Side-chain changes in a minibinder against a Pseudacidovorax Fe-S protein

The target is an Fe-S protein from Pseudacidovorax, or possibly one domain of it.

Target sequence: MSGPDVDTPQRPLAARAALMREAVRQGLEPVPSPCVNVCRMSATSGLCEGCFRTIEEIRLWSRSTDTARLAVWDQVLARSAPPVG

Starting binder sequence: SLPRGRISRREARRLIRREERILERLMREALSRAAERKRRFGEGAAREAEERLERAKDSIRRRASVLLNFLRLQGFPDLADEFMDEAQIILAQ

In silico complex, binder last:
């Protein structure tokens, strides 16, 4: 069976968070990465353009507990939200 | 080149380590070329040097994506995530 098309546009981070929450609810481990591709790091914000993690958060990911990974998810979602007002 | 059949998790890790070494070398070479271009042609070439560096990074990303997708198809999404993050670290040098 063919998998998803690799040229499929990246889903919004909030939609990927919903998929992450479902995976966690089903007991799937470890907490999945918020990135789906190798993306550019923004020179202006210092964040990955696809997942909004800092490079340090990316460096720590593989050694992080699921609790720490979930905290990073909370941060990236806050960073990706449209400005208030 | 990538194996045609199913691979073990151990083999996947070997492919990842090999690819990471290749990406490291390619990134180091791209940075070296950009620095040399600036030395030879001065700051007037800085924009062109940066543009060439970004094109080299795009090529490295495309190469990394081949293994990334292969790992996903092989059923190693956790290893794919680890490799993806390491590739981003390499490109952020």

All structures and effects on binding described here come from a computer model's assessment of the interface, and none is measured.

The first candidate, R61F+L68N+M84Y, is a far poorer predicted binder than the starting design, which remains the parent. In the parent, R61 on helix 2 lies against target V38 and R40, L68 grazes target V36 and N37, and M84 on helix 3 covers the target loop from C35 to V38. The candidate cannot be placed reliably, perhaps because two rigid rings crowd this loop.

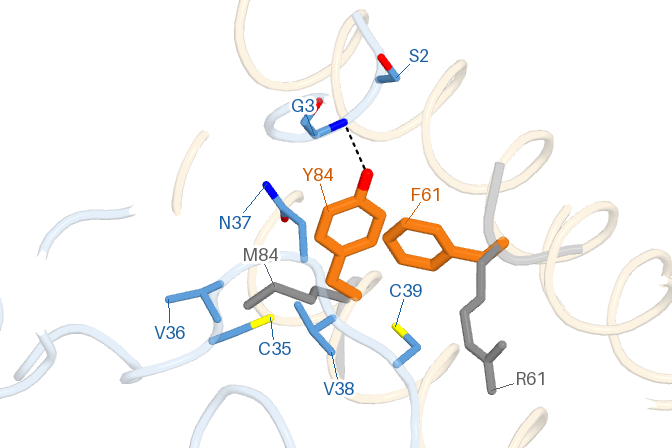
M84Y and R61F near target C35 to C39, with old side chains in gray, new ones in orange and target residues in blue. Throughout, dashed lines are the polar contacts of just the one model drawn; the text follows the consensus of the predictions, so the two can differ.

A64Q+L68V+A87L is predicted to destabilize the complex greatly. Both of the replaced alanines face target V38, A64 loosely and A87 closely. No dependable binding geometry emerges for the candidate, and one possible reason is a lack of room for longer side chains around that valine.

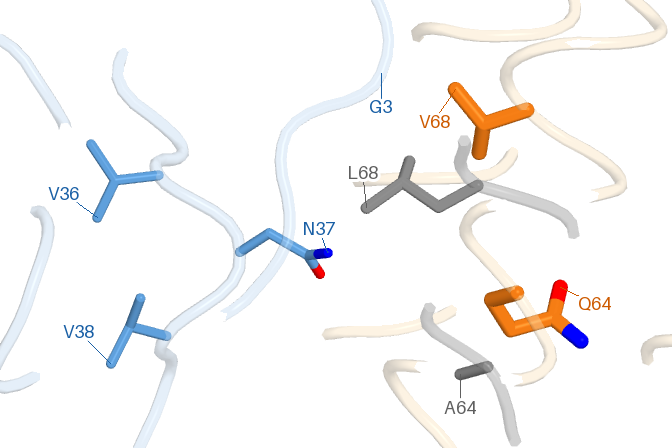
L68V and A64Q beside target V36, N37 and V38.

With D58Y+M84I+I89M, predicted affinity decreases sharply. The parent's D58 forms a salt bridge with target R40, M84 covers the target loop, and I89 rests on target I58 and R59. Tyrosine cannot preserve the charge pair, but the candidate's placement is too uncertain to show which change matters.

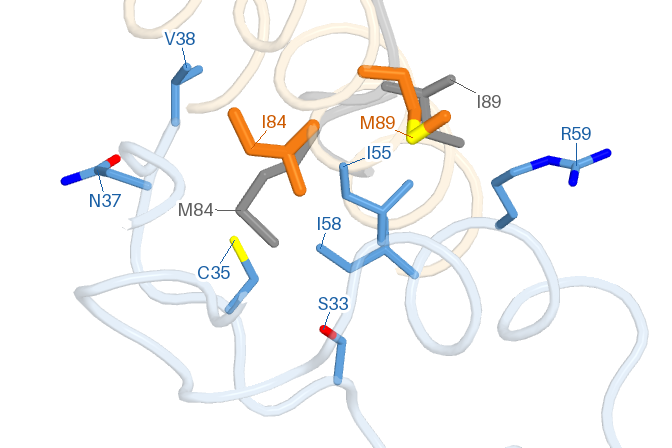
M84I and I89M with target C35, N37, V38, I58 and R59.

R4S+L68V+Q88A is a far better predicted binder and becomes the parent. Q88 on helix 3 hydrogen-bonds to the backbone of target N37 and touches target V38, whereas A88 sits against target C39. The light contact at binder position 68 shifts to target V38, and position 4, in a loop, has no lasting contact in either form. A small residue at 88 may let the helix settle closer, outweighing the lost hydrogen bond, although that change is not tested alone.

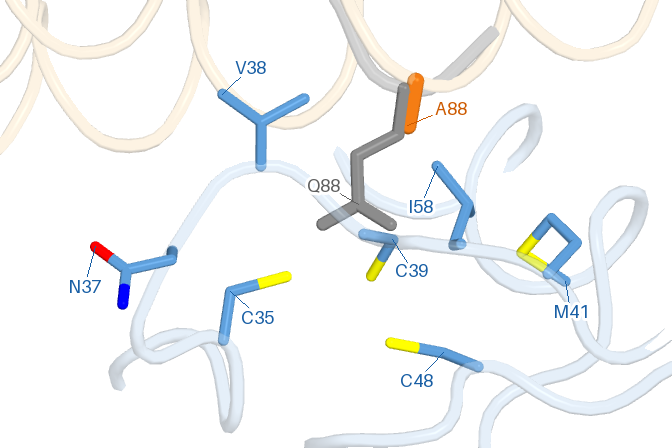
Q88A among target N37, V38 and C39.

M84A+L91A is predicted to improve binding and is carried forward. Where M84 spans target C35 to V38, A84 meets only V38, and binder position 91 gives up its faint contact with that valine. Meanwhile, binder N69 gains a hydrogen bond to target N37. Trimming helix 3 plausibly lets the target loop fit more closely against the polar groups of helix 2.

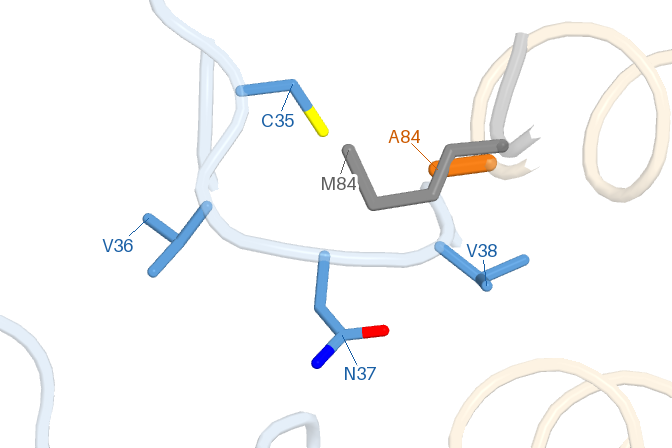
M84A next to target C35, V36, N37 and V38.

V66I+I89Y is inferior by the score and is not kept. Binder position 66 stays out of steady contact, while Y89 touches target I55 and R59 instead of I58 and R59. Binder D81 gains a hydrogen bond to the backbone of target S33 and binder E82 meets target S62, but binder S65 loses its hydrogen bond to target N37. The ring may shift the binder into a less favorable fit.

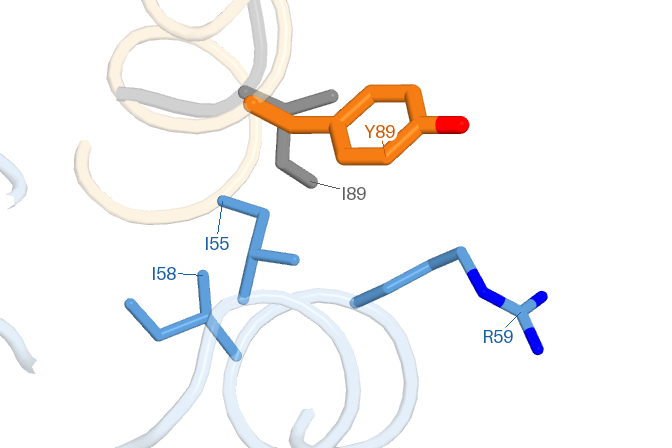
I89Y with target I55, I58 and R59.

R61H+R62K+I89L leaves predicted affinity about the same, so the parent stands. H61 hydrogen-bonds to the backbone of target V38, C39 and R40, and removes a positive charge from beside that arginine. L89 keeps the contacts with target I58 and R59 and adds I55, while binder position 62 has no steady partner. The extra contacts bring no net gain, but leucine appears to be an acceptable aliphatic substitute at 89.

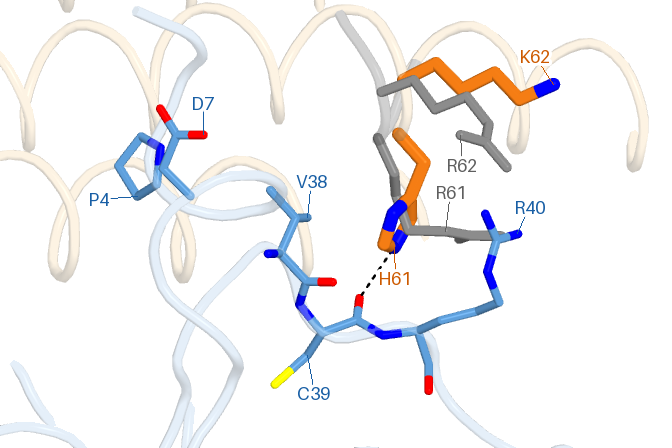
R61H and R62K near target V38, C39 and R40.

V68A+A84M+A88M is predicted to impair binding severely. In the parent, V68, A84 and A88 lie against target N37, V38 and C39, respectively. The model finds no reliable arrangement for the candidate. Since both earlier gains include shrinking position 84 or 88, renewed bulk there is a likely cause, though shortening V68 may contribute.

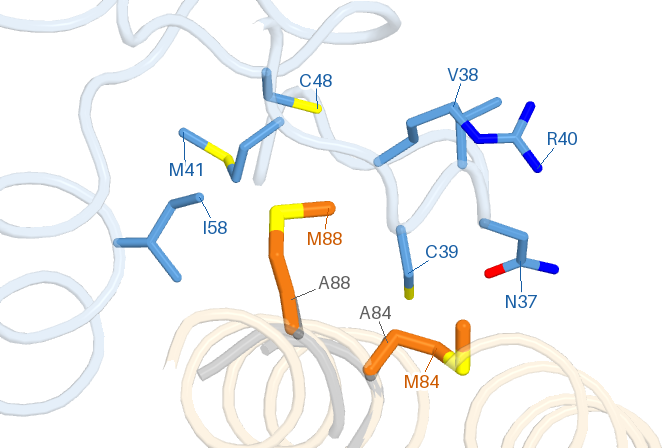
A88M and A84M alongside target N37 to M41.

Predicted affinity increases with S32R+R47E+A91L, which becomes the parent. Binder positions 32 on helix 1 and 47 on helix 2 make no steady target contact before or after, and the restored L91 only brushes target V38. Elsewhere, binder R61 gains a hydrogen bond to the backbone of target C39 as binder A88 loses touch with that cysteine. The contacts at the changed positions do not explain the gain.

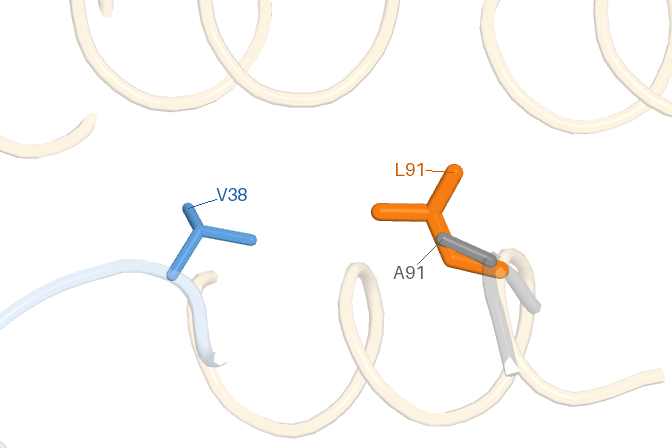
A91L beside target V38.

R61K+V68A+D81A is far inferior by the score. K61 still lies against target V38 and R40 but lacks the hydrogen bond to the target C39 backbone, and A68 scarcely reaches target N37. A81 retains contact with target C35 while losing target S33 and the salt bridge to target R16. A new salt bridge from binder E54 to target R40, which also has the positive binder K57 nearby, apparently cannot offset these losses.

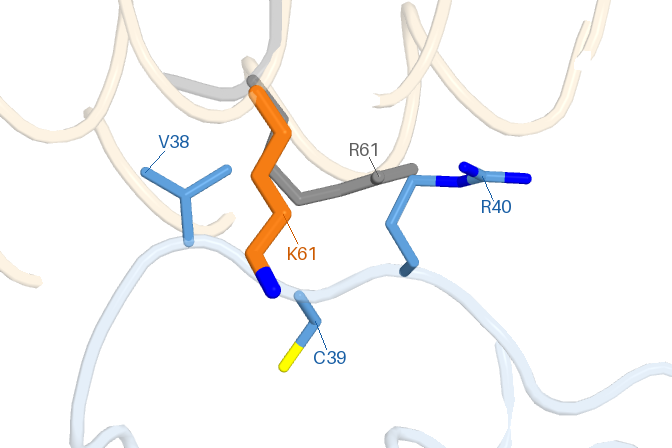
R61K with target V38, C39 and R40.

A64Y+I89N is a much poorer predicted binder. The parent's A64 just reaches target V38, and its I89 covers target I58 and R59. The candidate has no trustworthy placement, but a large ring could crowd the valine, and a short polar amide is a poor match for the nonpolar surface of target I58.

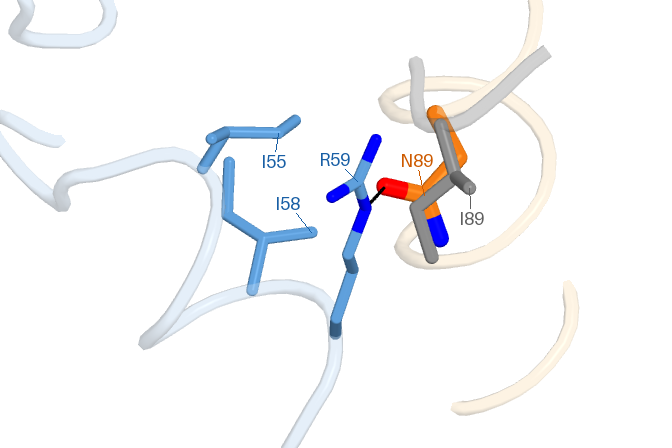
I89N near target I55, I58 and R59.

R72K+D85F is predicted to destabilize the complex strongly. In the parent, R72 hydrogen-bonds to the backbone of target V36 despite the nearby positive charge of target R16, and D85 forms a salt bridge with target R53. The candidate docks differently, with F85 against target R16, L19, M20 and P32, and K72 near the like-charged target R69. The original polar contacts may therefore help set the binder's orientation.

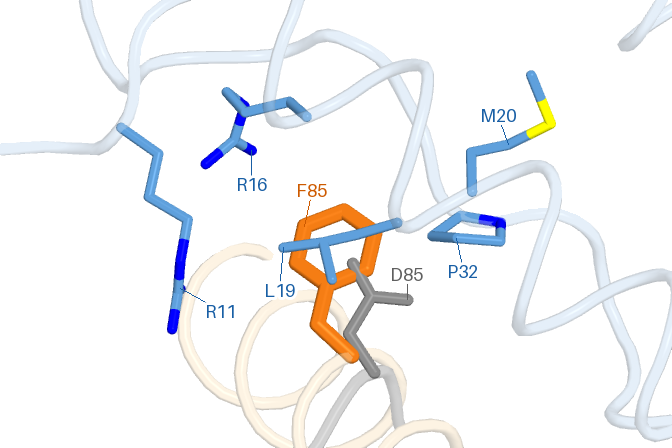
D85F with target R16, L19, M20 and P32, the old binder superimposed on the new pose.

For N69H+I89Q, predicted affinity decreases steeply. H69 loses the hydrogen bond to target N37 and only skims target D5, while Q89 keeps target R59 but loses target I58. Binder V68 also parts from target N37, and binder D81 from target C35. The pair seems to loosen the fit at both the target loop and the target helix.

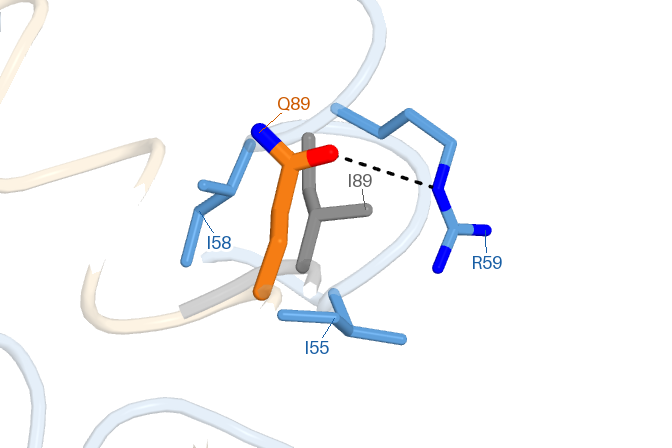
I89Q beside target I55, I58 and R59.

A84S+D85N is predicted to impair binding greatly. The parent's A84 touches target V38, and its D85 pairs with target R53 while leaning on target I58. Neither change adds much bulk, yet the candidate cannot be docked with confidence. This suggests a cost from removing the negative charge, from placing a hydroxyl against valine, or from both.

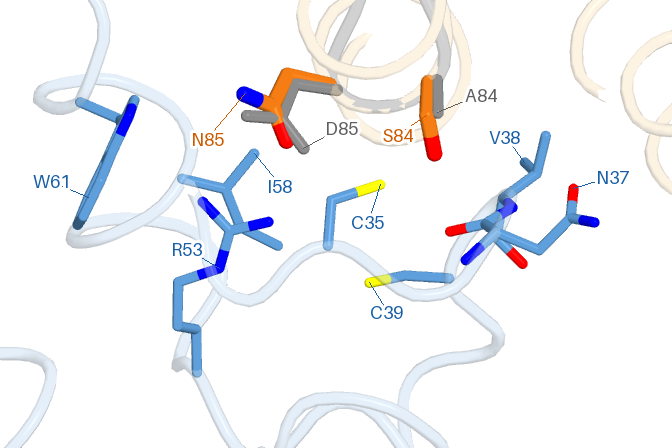
D85N and A84S with target V38, R53 and I58, the candidate superimposed on the parent's pose.

By the score, D85L+I89T+L91I is far inferior to the parent. Leucine cannot replace the salt bridge from D85 to target R53, and threonine offers less nonpolar surface than I89 presents to target I58 and R59. L91 has only a marginal contact with target V38 to lose. These explanations are tentative because the candidate's binding geometry is unresolved.

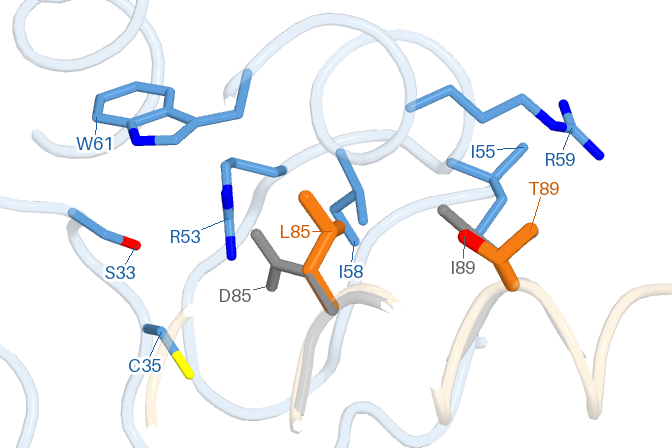
D85L and I89T with target R53, I55, I58 and R59, the candidate overlaid on the parent's pose.

R61Y+D81N+L91R is a far poorer predicted binder. Y61 stays against target V38 and R40 without the hydrogen bond to the target C39 backbone, and N81 stays against target S33 and C35 without the salt bridge to target R16. Binder R91 now bonds to the target C39 backbone and binder A88 regains contact with that residue, but binder V68 and N69 both lose target N37. The new contacts appear not to compensate for those lost.

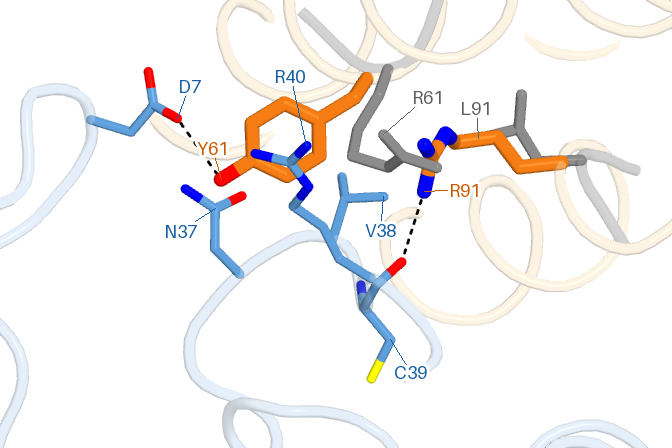
R61Y and L91R near target N37, V38, C39 and R40.

The best design overall is the parent established by S32R+R47E+A91L. It is a far better predicted binder than the starting design, and its interface is modelled with confidence. Because position 91 returns to leucine, the net difference is R4S+S32R+R47E+L68V+M84A+Q88A.

Final binder sequence: SLPSGRISRREARRLIRREERILERLMREALRRAAERKRRFGEGAAEEAEERLERAKDSIRRRASVLVNFLRLQGFPDLADEFADEAAIILAQ

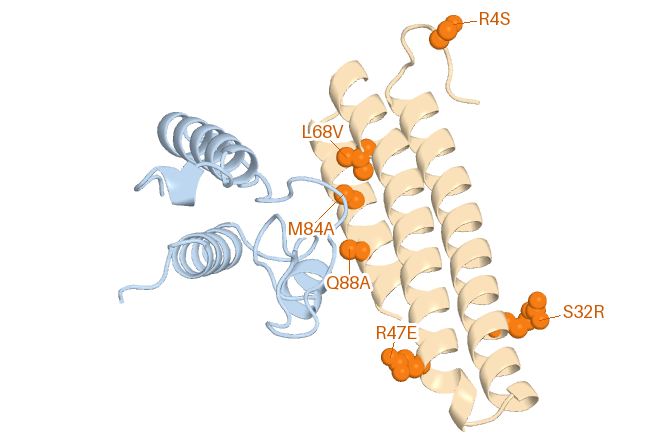
The whole final complex, with the target in pale blue, the binder in pale orange and side chains that differ from the start as orange spheres.

The predictions favor a binder whose helices 2 and 3 fit closely around the target loop from C35 to R40, although every preference is inferred from grouped changes. Near target V38 and C39, they favor alanine at binder positions 64, 84, 87 and 88. Target N37 is best served by hydrogen bonds from binder S65 and N69 and by the compact nonpolar V68, while arginines at binder positions 61 and 72 reach the loop's backbone. Histidine appears tolerated at 61.

Beyond that loop, the predictions favor aspartates at binder positions 81 and 85, opposite target R16 and R53. They also favor isoleucine or leucine at 89 against target I58 and R59, with binder A92 resting on target I55. Changes to avoid are added bulk around target V38, loss of either aspartate's charge, polar or aromatic residues at 89, and new contacts that come at the expense of the hydrogen bonds to target N37.